# Redesigning a minibinder against a bacterial integrase SAM-like N-terminal domain-containing protein

Target sequence: MNEQKQLSEVIDLWKIDKKQYVKKSSFSAYTLLIENHLLPNFGNKIAIEEADVQNFVFQKLETGLSHKTIKDILIVLKMILKFGAKNKWLQYTPFDIQFPTEREKHTIEVLTKSDQKK

Starting minibinder: DDEDEELDARFADTFRRELREQLRQFRREFRRMRREARSGGAGRASRREFTRESEKFLRMLEKMLENVDEDDEEITELVKEVMKELEKLLRMS

The predicted pose of the binder on its target:
């Protein structure tokens, strides 16, 4: 096992590595999701458990973030965790994350828009 | 390769959506802060929090511009537009 690192430290190294291989627009998107969502929630963690990720997903759904955006955040998180595990800085076990149905969220939004129409 | 192209297309849309959503959230918080300012003491704490969060986001956007390719004008212009709007809100707070 190499030196164990916090997620924030793995992210810094991942960004240096990833910047070489991806389009700058994609890198900007990764950076935005990292700063807005991953660092505030996981930056100081040395281990990321499925339950923590599931809680994170529920919390972001409560703030109104779309399933698509949350799934994008998880894609970035998984890339970072795989990179960290490959370098033996942290351990990664694939997540099985549950999302509620879109129908329930869509129904709520449709009612709100109908109420606001003249 | 093919996976990289799919991620690039997906995340270009994600970037624009997230950045615009963040600006909308700051506009909502600004309106809330202004309402609370009319109510007295709670407005002072609300203003400090708005200022802190807005300045934190501006610093992130400034760093992002340092790392953006000059040839990616759409991304650069969007970031600059959001920064100008956020700076406007800070001046009005």
């Amino acid at each position: 096992m190499n030196e164990q690192k916090q997620l924030s430290e793995v992210i810094d190294l991942w960004k240096i590595d990833k910047k070489q291989y991806v389009k700058k627009s994609s890198f900007s998107a990764y950076t935005l999701l990292i700063e807005n969502h991953l660092l505030p929630n996981f930056g100081n963690k040395i281990a990321i458990e499925e339950a923590d990720v599931q809680n994170f997903v529920f919390q972001k759904l409560e703030t109104g973030l779309s399933h698509k955006t949350i799934k994008d955040i998880l894609i970035v998180l998984k890339m970072i965790l795989k990179f960290g595990a490959k370098n033996k800085w942290l351990q990664y076990t694939p997540f099985d994350i549950q999302f509620p149905t879109e129908r329930e969220k869509h129904t709520i939004e449709v009612l709100t828009k109908s109420d606001q129409k003249k | 390769d093919d996976e990289d192209e799919e991620l690039d297309a997906r995340f270009a849309d994600t970037f624009r959506r997230e950045l615009r959503e963040q600006l909308r959230q700051f506009r909502r918080e600004f309106r809330r802060m202004r309402r609370e300012a009319r109510s007295g003491g709670a407005g002072r704490a609300s203003r400090r929090e708005f200022t802190r969060e807005s300045e934190k986001f501006l610093r992130m956007l400034e760093k992002m511009l340092e790392n953006v390719d000059e040839d990616d004008e759409e991304i650069t212009e969007l970031v600059k537009e959001v920064m100008k709007e956020l700076e406007k809100l800070l001046r009005m707070s």

All structures here are computer models, and the binding effects estimated from them have not been tested by experiment.

## Step 1: Phe15→Ile + Leu19→Met

Both swaps lie in the binder's first helix, where Phe15 rests against the target's Ser28, Ala29 and Leu32, and Leu19 also touches that leucine.

The pair is predicted to be harmless, and the starting design remains the running best. Ile15 reaches only the target's Ala29, while Met19 keeps the contact with Leu32. This patch seems to tolerate other hydrophobic shapes, even with somewhat less packing.

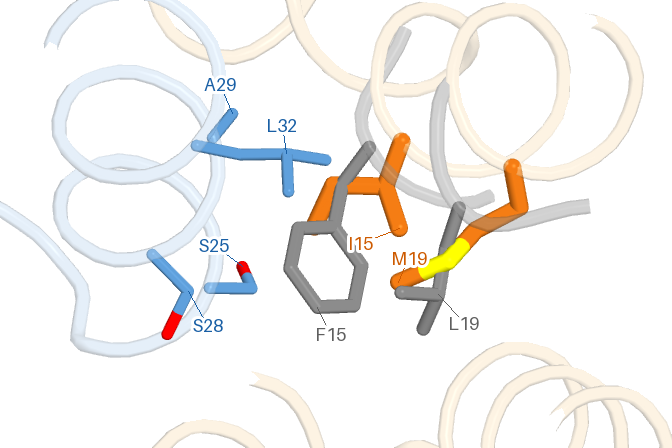
Phe15→Ile + Leu19→Met beside the target's Ser25, Ser28, Ala29 and Leu32, with old side chains in gray, new ones in orange and target residues in blue. Here and below, any dashes link polar atoms that lie close in one sampled model; a bond that most other predictions lack is treated as absent in the text.

## Step 2: Leu7→Phe + Arg17→Lys

In the first helix, Leu7 only grazes the target's Ser26, Tyr30 and Ile75. Arg17 lies against the target's Lys68, bringing like charges together.

The calculation strongly disfavors the pair, so it is dropped. Phe7 merely brushes the target's Ser26 and Tyr30, and Lys17 leaves Lys68 for a hydrogen bond to Ser66. These modest shifts do not explain so large a loss or reveal which swap causes it.

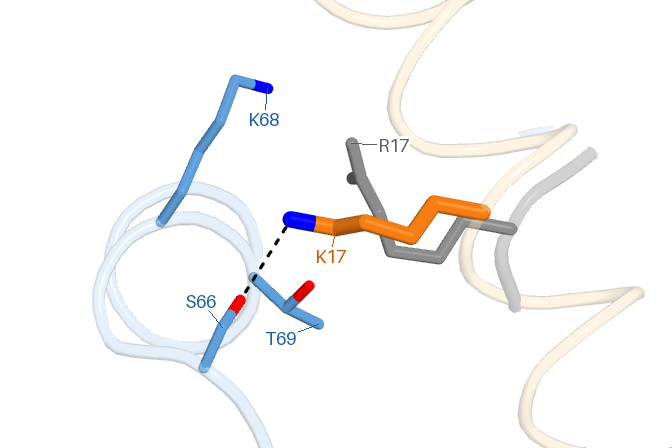
Arg17→Lys with the target's Ser66, Lys68 and Thr69.

## Step 3: Arg10→Tyr

Arg10, also in the first helix, forms a salt bridge with the target's Asp72 and leans on its Ile75.

This swap is expected to hurt, and arginine stays. Tyrosine still touches both target residues and hydrogen-bonds to Asp72 and Lys68, but it has no positive charge. Neutral hydrogen bonds are probably a poor substitute for the salt bridge.

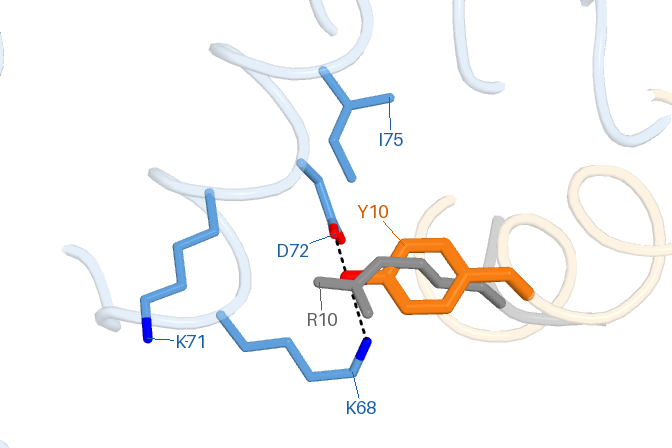
Arg10→Tyr among the target's Lys68, Lys71, Asp72 and Ile75.

## Step 4: Gln25→Phe + Glu29→Gln

Gln25 and Glu29 sit a turn apart, farther along the first helix. Neither has a lasting contact with the target.

The result is a predicted gain, and this design becomes the running best. The new side chains make no consistent contact either, but the binder's Glu21 now hydrogen-bonds to the target's Ser66 and Thr69. The benefit may be indirect, perhaps from a small shift in how the helix sits, and cannot be assigned to either swap alone.

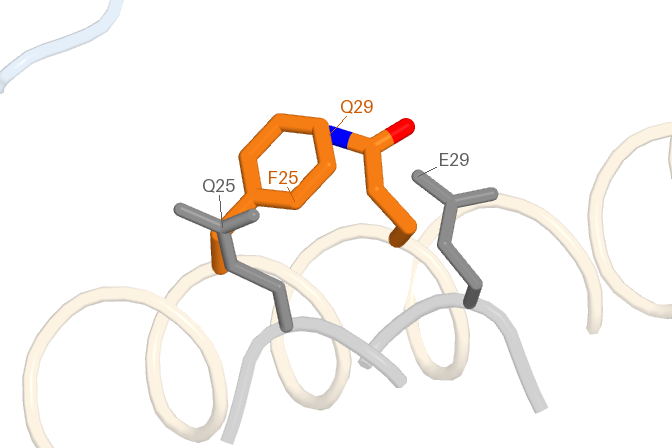
Gln25→Phe + Glu29→Gln, with no target residue near enough to draw.

## Step 5: Arg17→Phe

In the running best, the binder's Arg17 still lies against the target's Lys68, but it also hydrogen-bonds to Thr69 and forms a salt bridge with Asp72.

Phenylalanine is predicted to be harmful and is not kept. Its ring just skims the target's Ser66 and Thr69, and the binder's Glu21 loses its hydrogen bonds to those residues. Giving up these polar interactions apparently costs more than removing the like-charge contact saves.

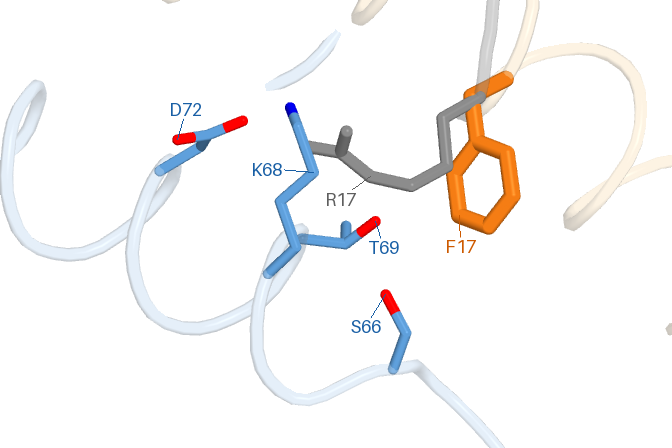
Arg17→Phe with the target's Ser66, Lys68, Thr69 and Asp72.

## Step 6: Phe57→His

Phe57, in the binder's second helix, sits against the target's Leu32 and Asn36.

Histidine is favored by the calculation and joins the running best. It only brushes the target's Asn36, while the binder's Glu21 gains packing against Ser66. A more polar ring may be a better neighbor for the asparagine amide, though the contacts alone do not account for the gain.

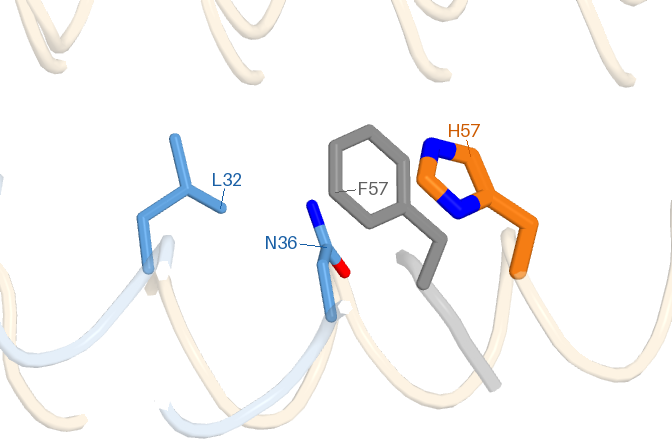
Phe57→His next to the target's Leu32 and Asn36.

## Step 7: Ala12→Val + Glu18→Tyr

In the first helix, Ala12 makes no regular contact. Glu18 lies against the target's Leu32, Leu33 and His37 and hydrogen-bonds to Asn36 and His37.

The pair is expected to make little difference, so the running best stands. Tyr18 preserves the glutamate's contacts and extends to the target's Leu65 and Thr69, while Val12 meets Ser25. However, the binder's Thr14 loses packing on Ala29 and Leu33, and its Leu19 comes off Leu32, so the changes may cancel.

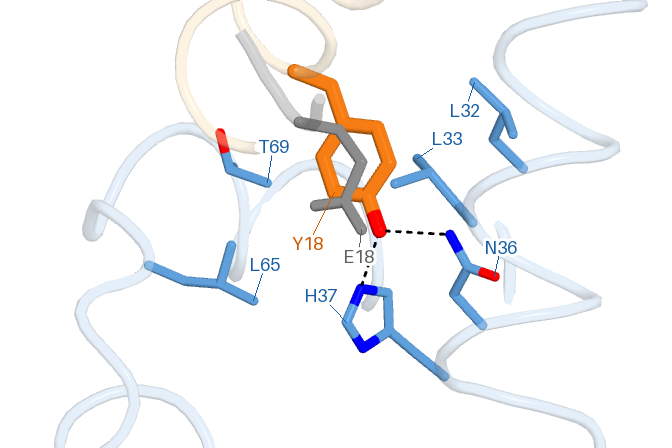
Glu18→Tyr among the target's Leu32, Leu33, Asn36, His37, Leu65 and Thr69.

## Step 8: Arg17→Val + Glu21→Lys

The binder's Arg17 bonds to the target's Thr69 and Asp72. A turn away, Glu21 nestles against the target's Leu65 and Ser66, hydrogen-bonding to Ser66, including its backbone, and to Thr69.

A large predicted loss follows, and both swaps are discarded. Neither new residue holds on to the target. Valine is short and nonpolar, and lysine cannot accept hydrogen bonds as glutamate does. The collapse of this polar network is the likely cause, though each swap's share is unknown.

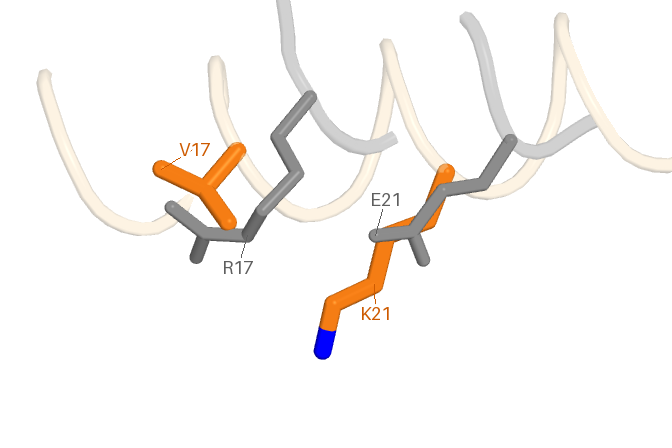
Arg17→Val + Glu21→Lys, with the old binder laid onto the new pose and no target residue close enough to draw.

## Step 9: His57→Trp

His57, in the second helix, makes only glancing contact with the target's Asn36.

Tryptophan is predicted to be harmless but no improvement, so histidine stays. The larger ring hydrogen-bonds to that asparagine. Histidine and tryptophan both have a ring NH that phenylalanine lacks, suggesting that a polar group matters more here than size.

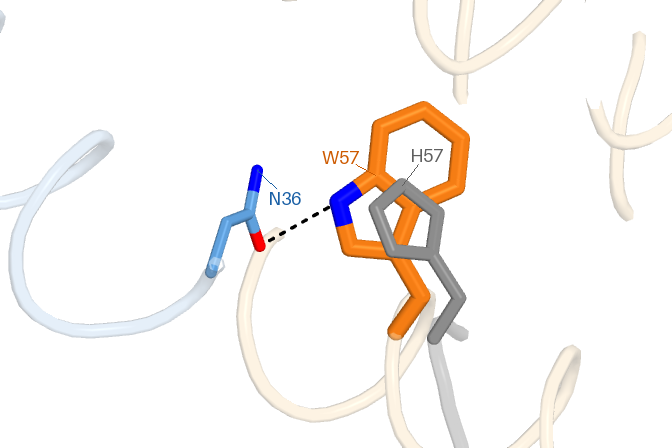
His57→Trp beside the target's Asn36.

## Step 10: Lys63→Asn

Lys63 reaches from the second helix to form a salt bridge with the target's Glu35.

The calculation is indifferent to this swap, and the running best keeps lysine. Asn63 loses touch with the target, so the bridge seems to contribute little, perhaps because water competes for these charges.

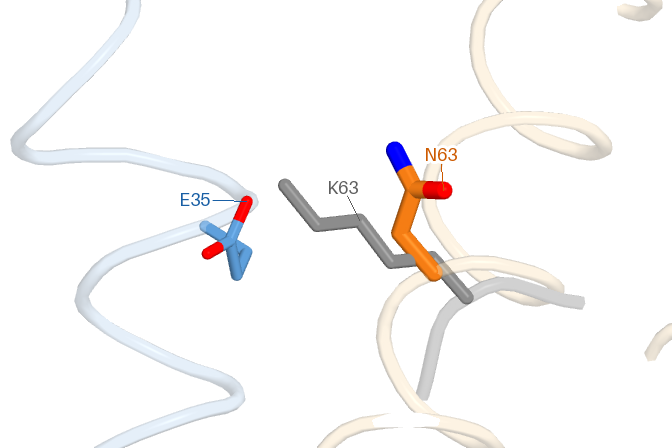
Lys63→Asn and the target's Glu35.

## Step 11: Glu18→Tyr + Glu70→Gln

The binder's Glu18 touches the target's Leu32 and Leu33 and hydrogen-bonds to Asn36 and His37. Glu70, in a binder loop, has no persistent target contact.

This combination is expected to help and becomes the running best. Tyr18 again keeps the hydrogen bonds and adds packing on the target's Leu65 and Thr69, while Gln70 remains unengaged. The binder's Asp1 and Glu3 gain salt bridges to the target's Lys82 and Lys78, respectively, although its Asp8 lets go of Lys23 and Ser26.

Tyrosine plausibly suits this mixed site, with a ring for the leucines and a hydroxyl for polar partners. Yet it brought no predicted gain alongside Ala12→Val, so the credit belongs to the pair.

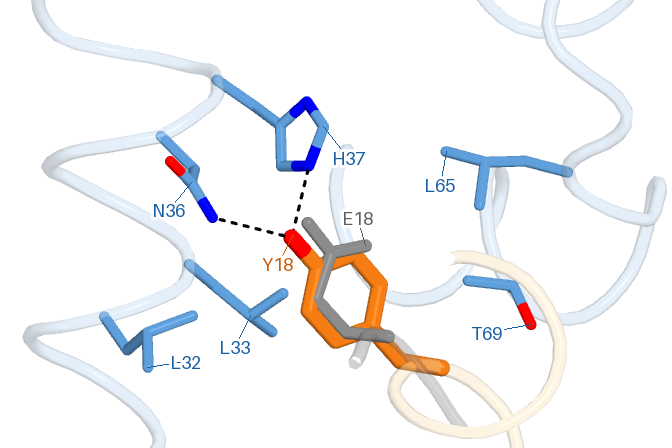
Glu18→Tyr with the target's Leu32, Leu33, Asn36, His37, Leu65 and Thr69.

## Step 12: Phe11→Met + Val68→Asp

Phe11, in the first helix, fits against the target's Ala29, Tyr30 and Leu33. Val68, in a binder loop, touches the target's Ser25.

The swaps are predicted to be very harmful, and neither is carried forward. Met11 trades the target's Leu33 for Ser26, and Asp68 loses contact. The binder's His57 gives up the hydrogen bond to Asn36 it has in the running best, and its Met60 leaves Leu32 and Glu35. Replacing a hydrophobic loop residue with a charge may unsettle the second helix, but either swap could be responsible.

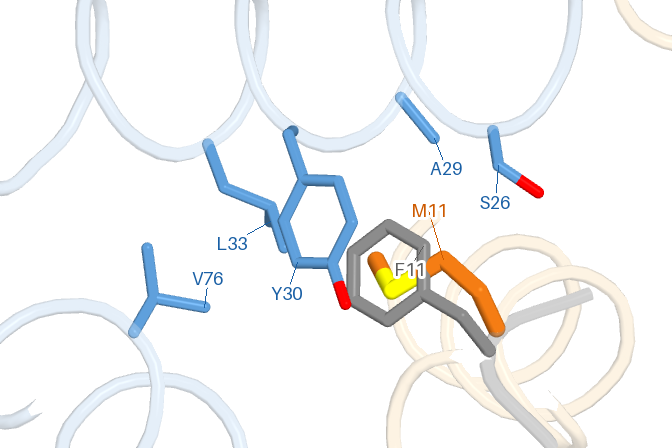
Phe11→Met with the target's Ser26, Ala29, Tyr30, Leu33 and Val76.

## Step 13: Phe11→Trp + Arg17→Tyr

The binder's Phe11 covers the target's Ala29, Tyr30 and Leu33, while Arg17 bonds to the target's Thr69 and Asp72.

The pair is expected to hurt badly, leaving the running best unchanged. Trp11 moves off its hydrophobic patch toward the target's Ser25 and Ser26, hydrogen-bonding to the latter. Tyr17 touches the target's Lys68 and hydrogen-bonds to Ser66, but loses the arginine's bonds. Tryptophan may be too bulky, and tyrosine cannot replace a salt bridge, so both could contribute.

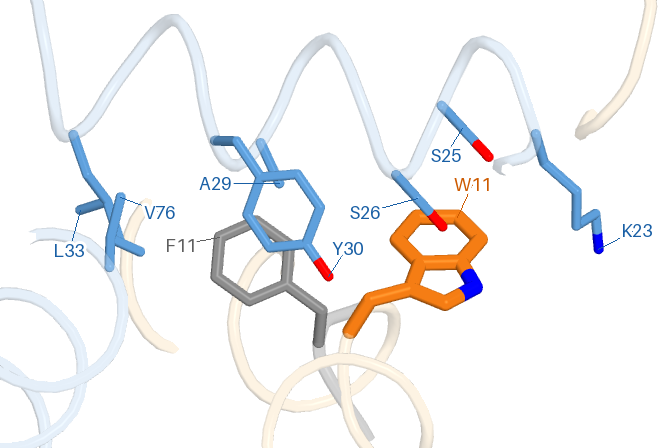
Phe11→Trp near the target's Lys23, Ser25, Ser26, Ala29, Tyr30, Leu33 and Val76.

## Step 14: Asp4→Glu + Arg17→Lys

Early in the first helix, Asp4 touches the target's Met79 and pairs with its Lys82. Arg17 again starts out bonded to the target's Thr69 and Asp72.

These charge-preserving swaps are predicted to be harmless, but are not adopted. Glu4 keeps only the Met79 contact, and Lys17 just grazes the target's Ser66, Lys68 and Thr69. Arginine's particular bonds thus appear dispensable here, and a long, positive side chain may suffice. This also points toward Leu7→Phe as the trouble in step 2, although the surrounding design differed.

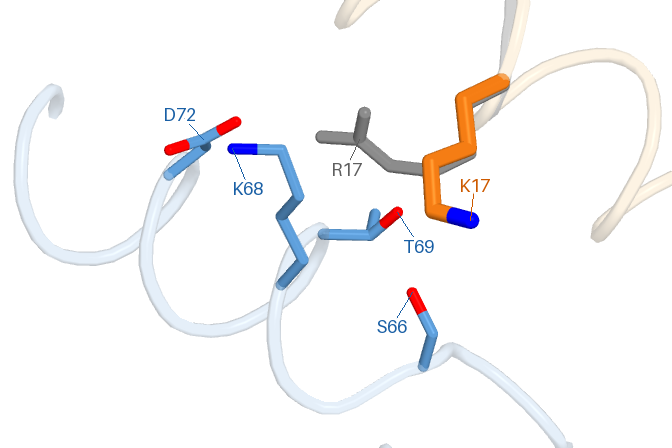
Arg17→Lys beside the target's Ser66, Lys68, Thr69 and Asp72.

## Step 15: Phe11→Met + Gln22→Ser

Along the first helix, Phe11 rests on the target's Ala29, Tyr30 and Leu33, and Gln22 on its Leu65.

There is no clear predicted gain or loss, and the running best stands. Met11 contacts the target's Ser26, Ala29 and Tyr30 as in step 12, while Ser22 loses touch. The binder's Lys63, Asp69 and Asp72 also lose their salt bridges to the target. Flexible methionine seems an acceptable fit, making Val68→Asp the likelier cause of the earlier loss.

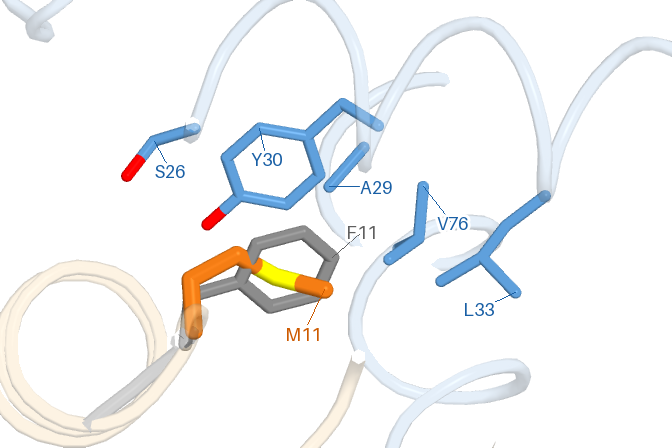
Phe11→Met among the target's Ser26, Ala29, Tyr30, Leu33 and Val76.

## Step 16: Arg47→Lys

Arg47 lies in the second helix and has no sustained contact with the target.

The calculation finds the swap neutral, and it is not kept. Lys47 likewise stays clear, and the binder's Asp69 loses its salt bridge to the target's Lys24. Little change is unsurprising for a conservative swap outside the interface.

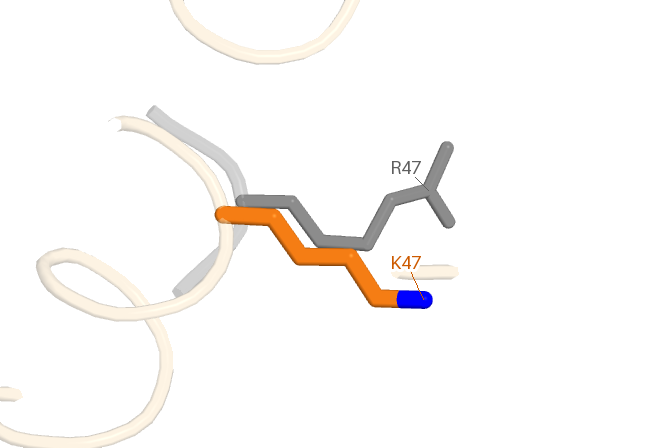
Arg47→Lys, with no target residue within drawing range.

## The resulting design

The overall best is the design from step 11, carrying Glu18→Tyr + Gln25→Phe + Glu29→Gln + Phe57→His + Glu70→Gln. It shows a large predicted gain over the start, and its interface is modeled with confidence. In this model, the binder's Phe25 touches the target's Thr63.

Final sequence: DDEDEELDARFADTFRRYLREQLRFFRRQFRRMRREARSGGAGRASRREFTRESEKHLRMLEKMLENVDQDDEEITELVKEVMKELEKLLRMS

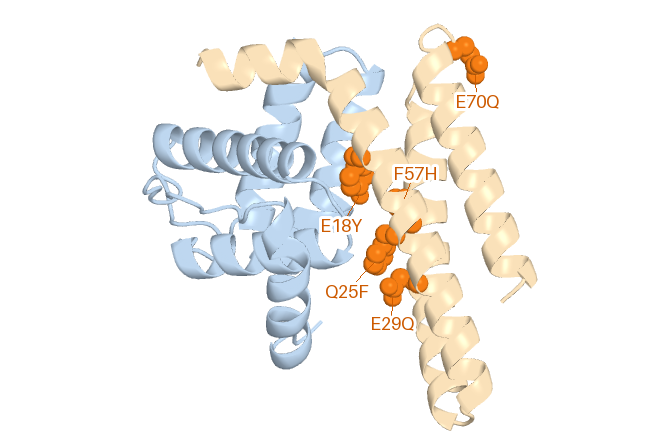
The final complex, with the target in pale blue, the binder in pale orange and side chains that differ from the start as orange spheres.

## What the predictions favor for this target

The binder's first helix carries most of the interface. The predictions favor hydrophobic side chains at binder positions 11 and 15, over the target's Ala29, Tyr30, Leu32 and Leu33. Phenylalanine serves at both, with methionine apparently tolerated at 11 and isoleucine at 15.

Around the target's Ser66, Thr69 and Asp72, they favor charged binder residues: Arg10, arginine or possibly lysine at 17, and Glu21 as a hydrogen-bond acceptor. Binder position 57 does best with a polar ring beside the target's Asn36. Tyr18, which combines packing with hydrogen bonds, is favored together with Gln70, as is Phe25 with Gln29.

The clearest things to avoid are tyrosine at binder position 10 and uncharged residues at 17. Phe7, Trp11, Lys21 and Asp68 are also suspect, though each appears only in a disfavored pair. Outlying salt bridges, such as the one from the binder's Lys63, can be lost at little predicted cost.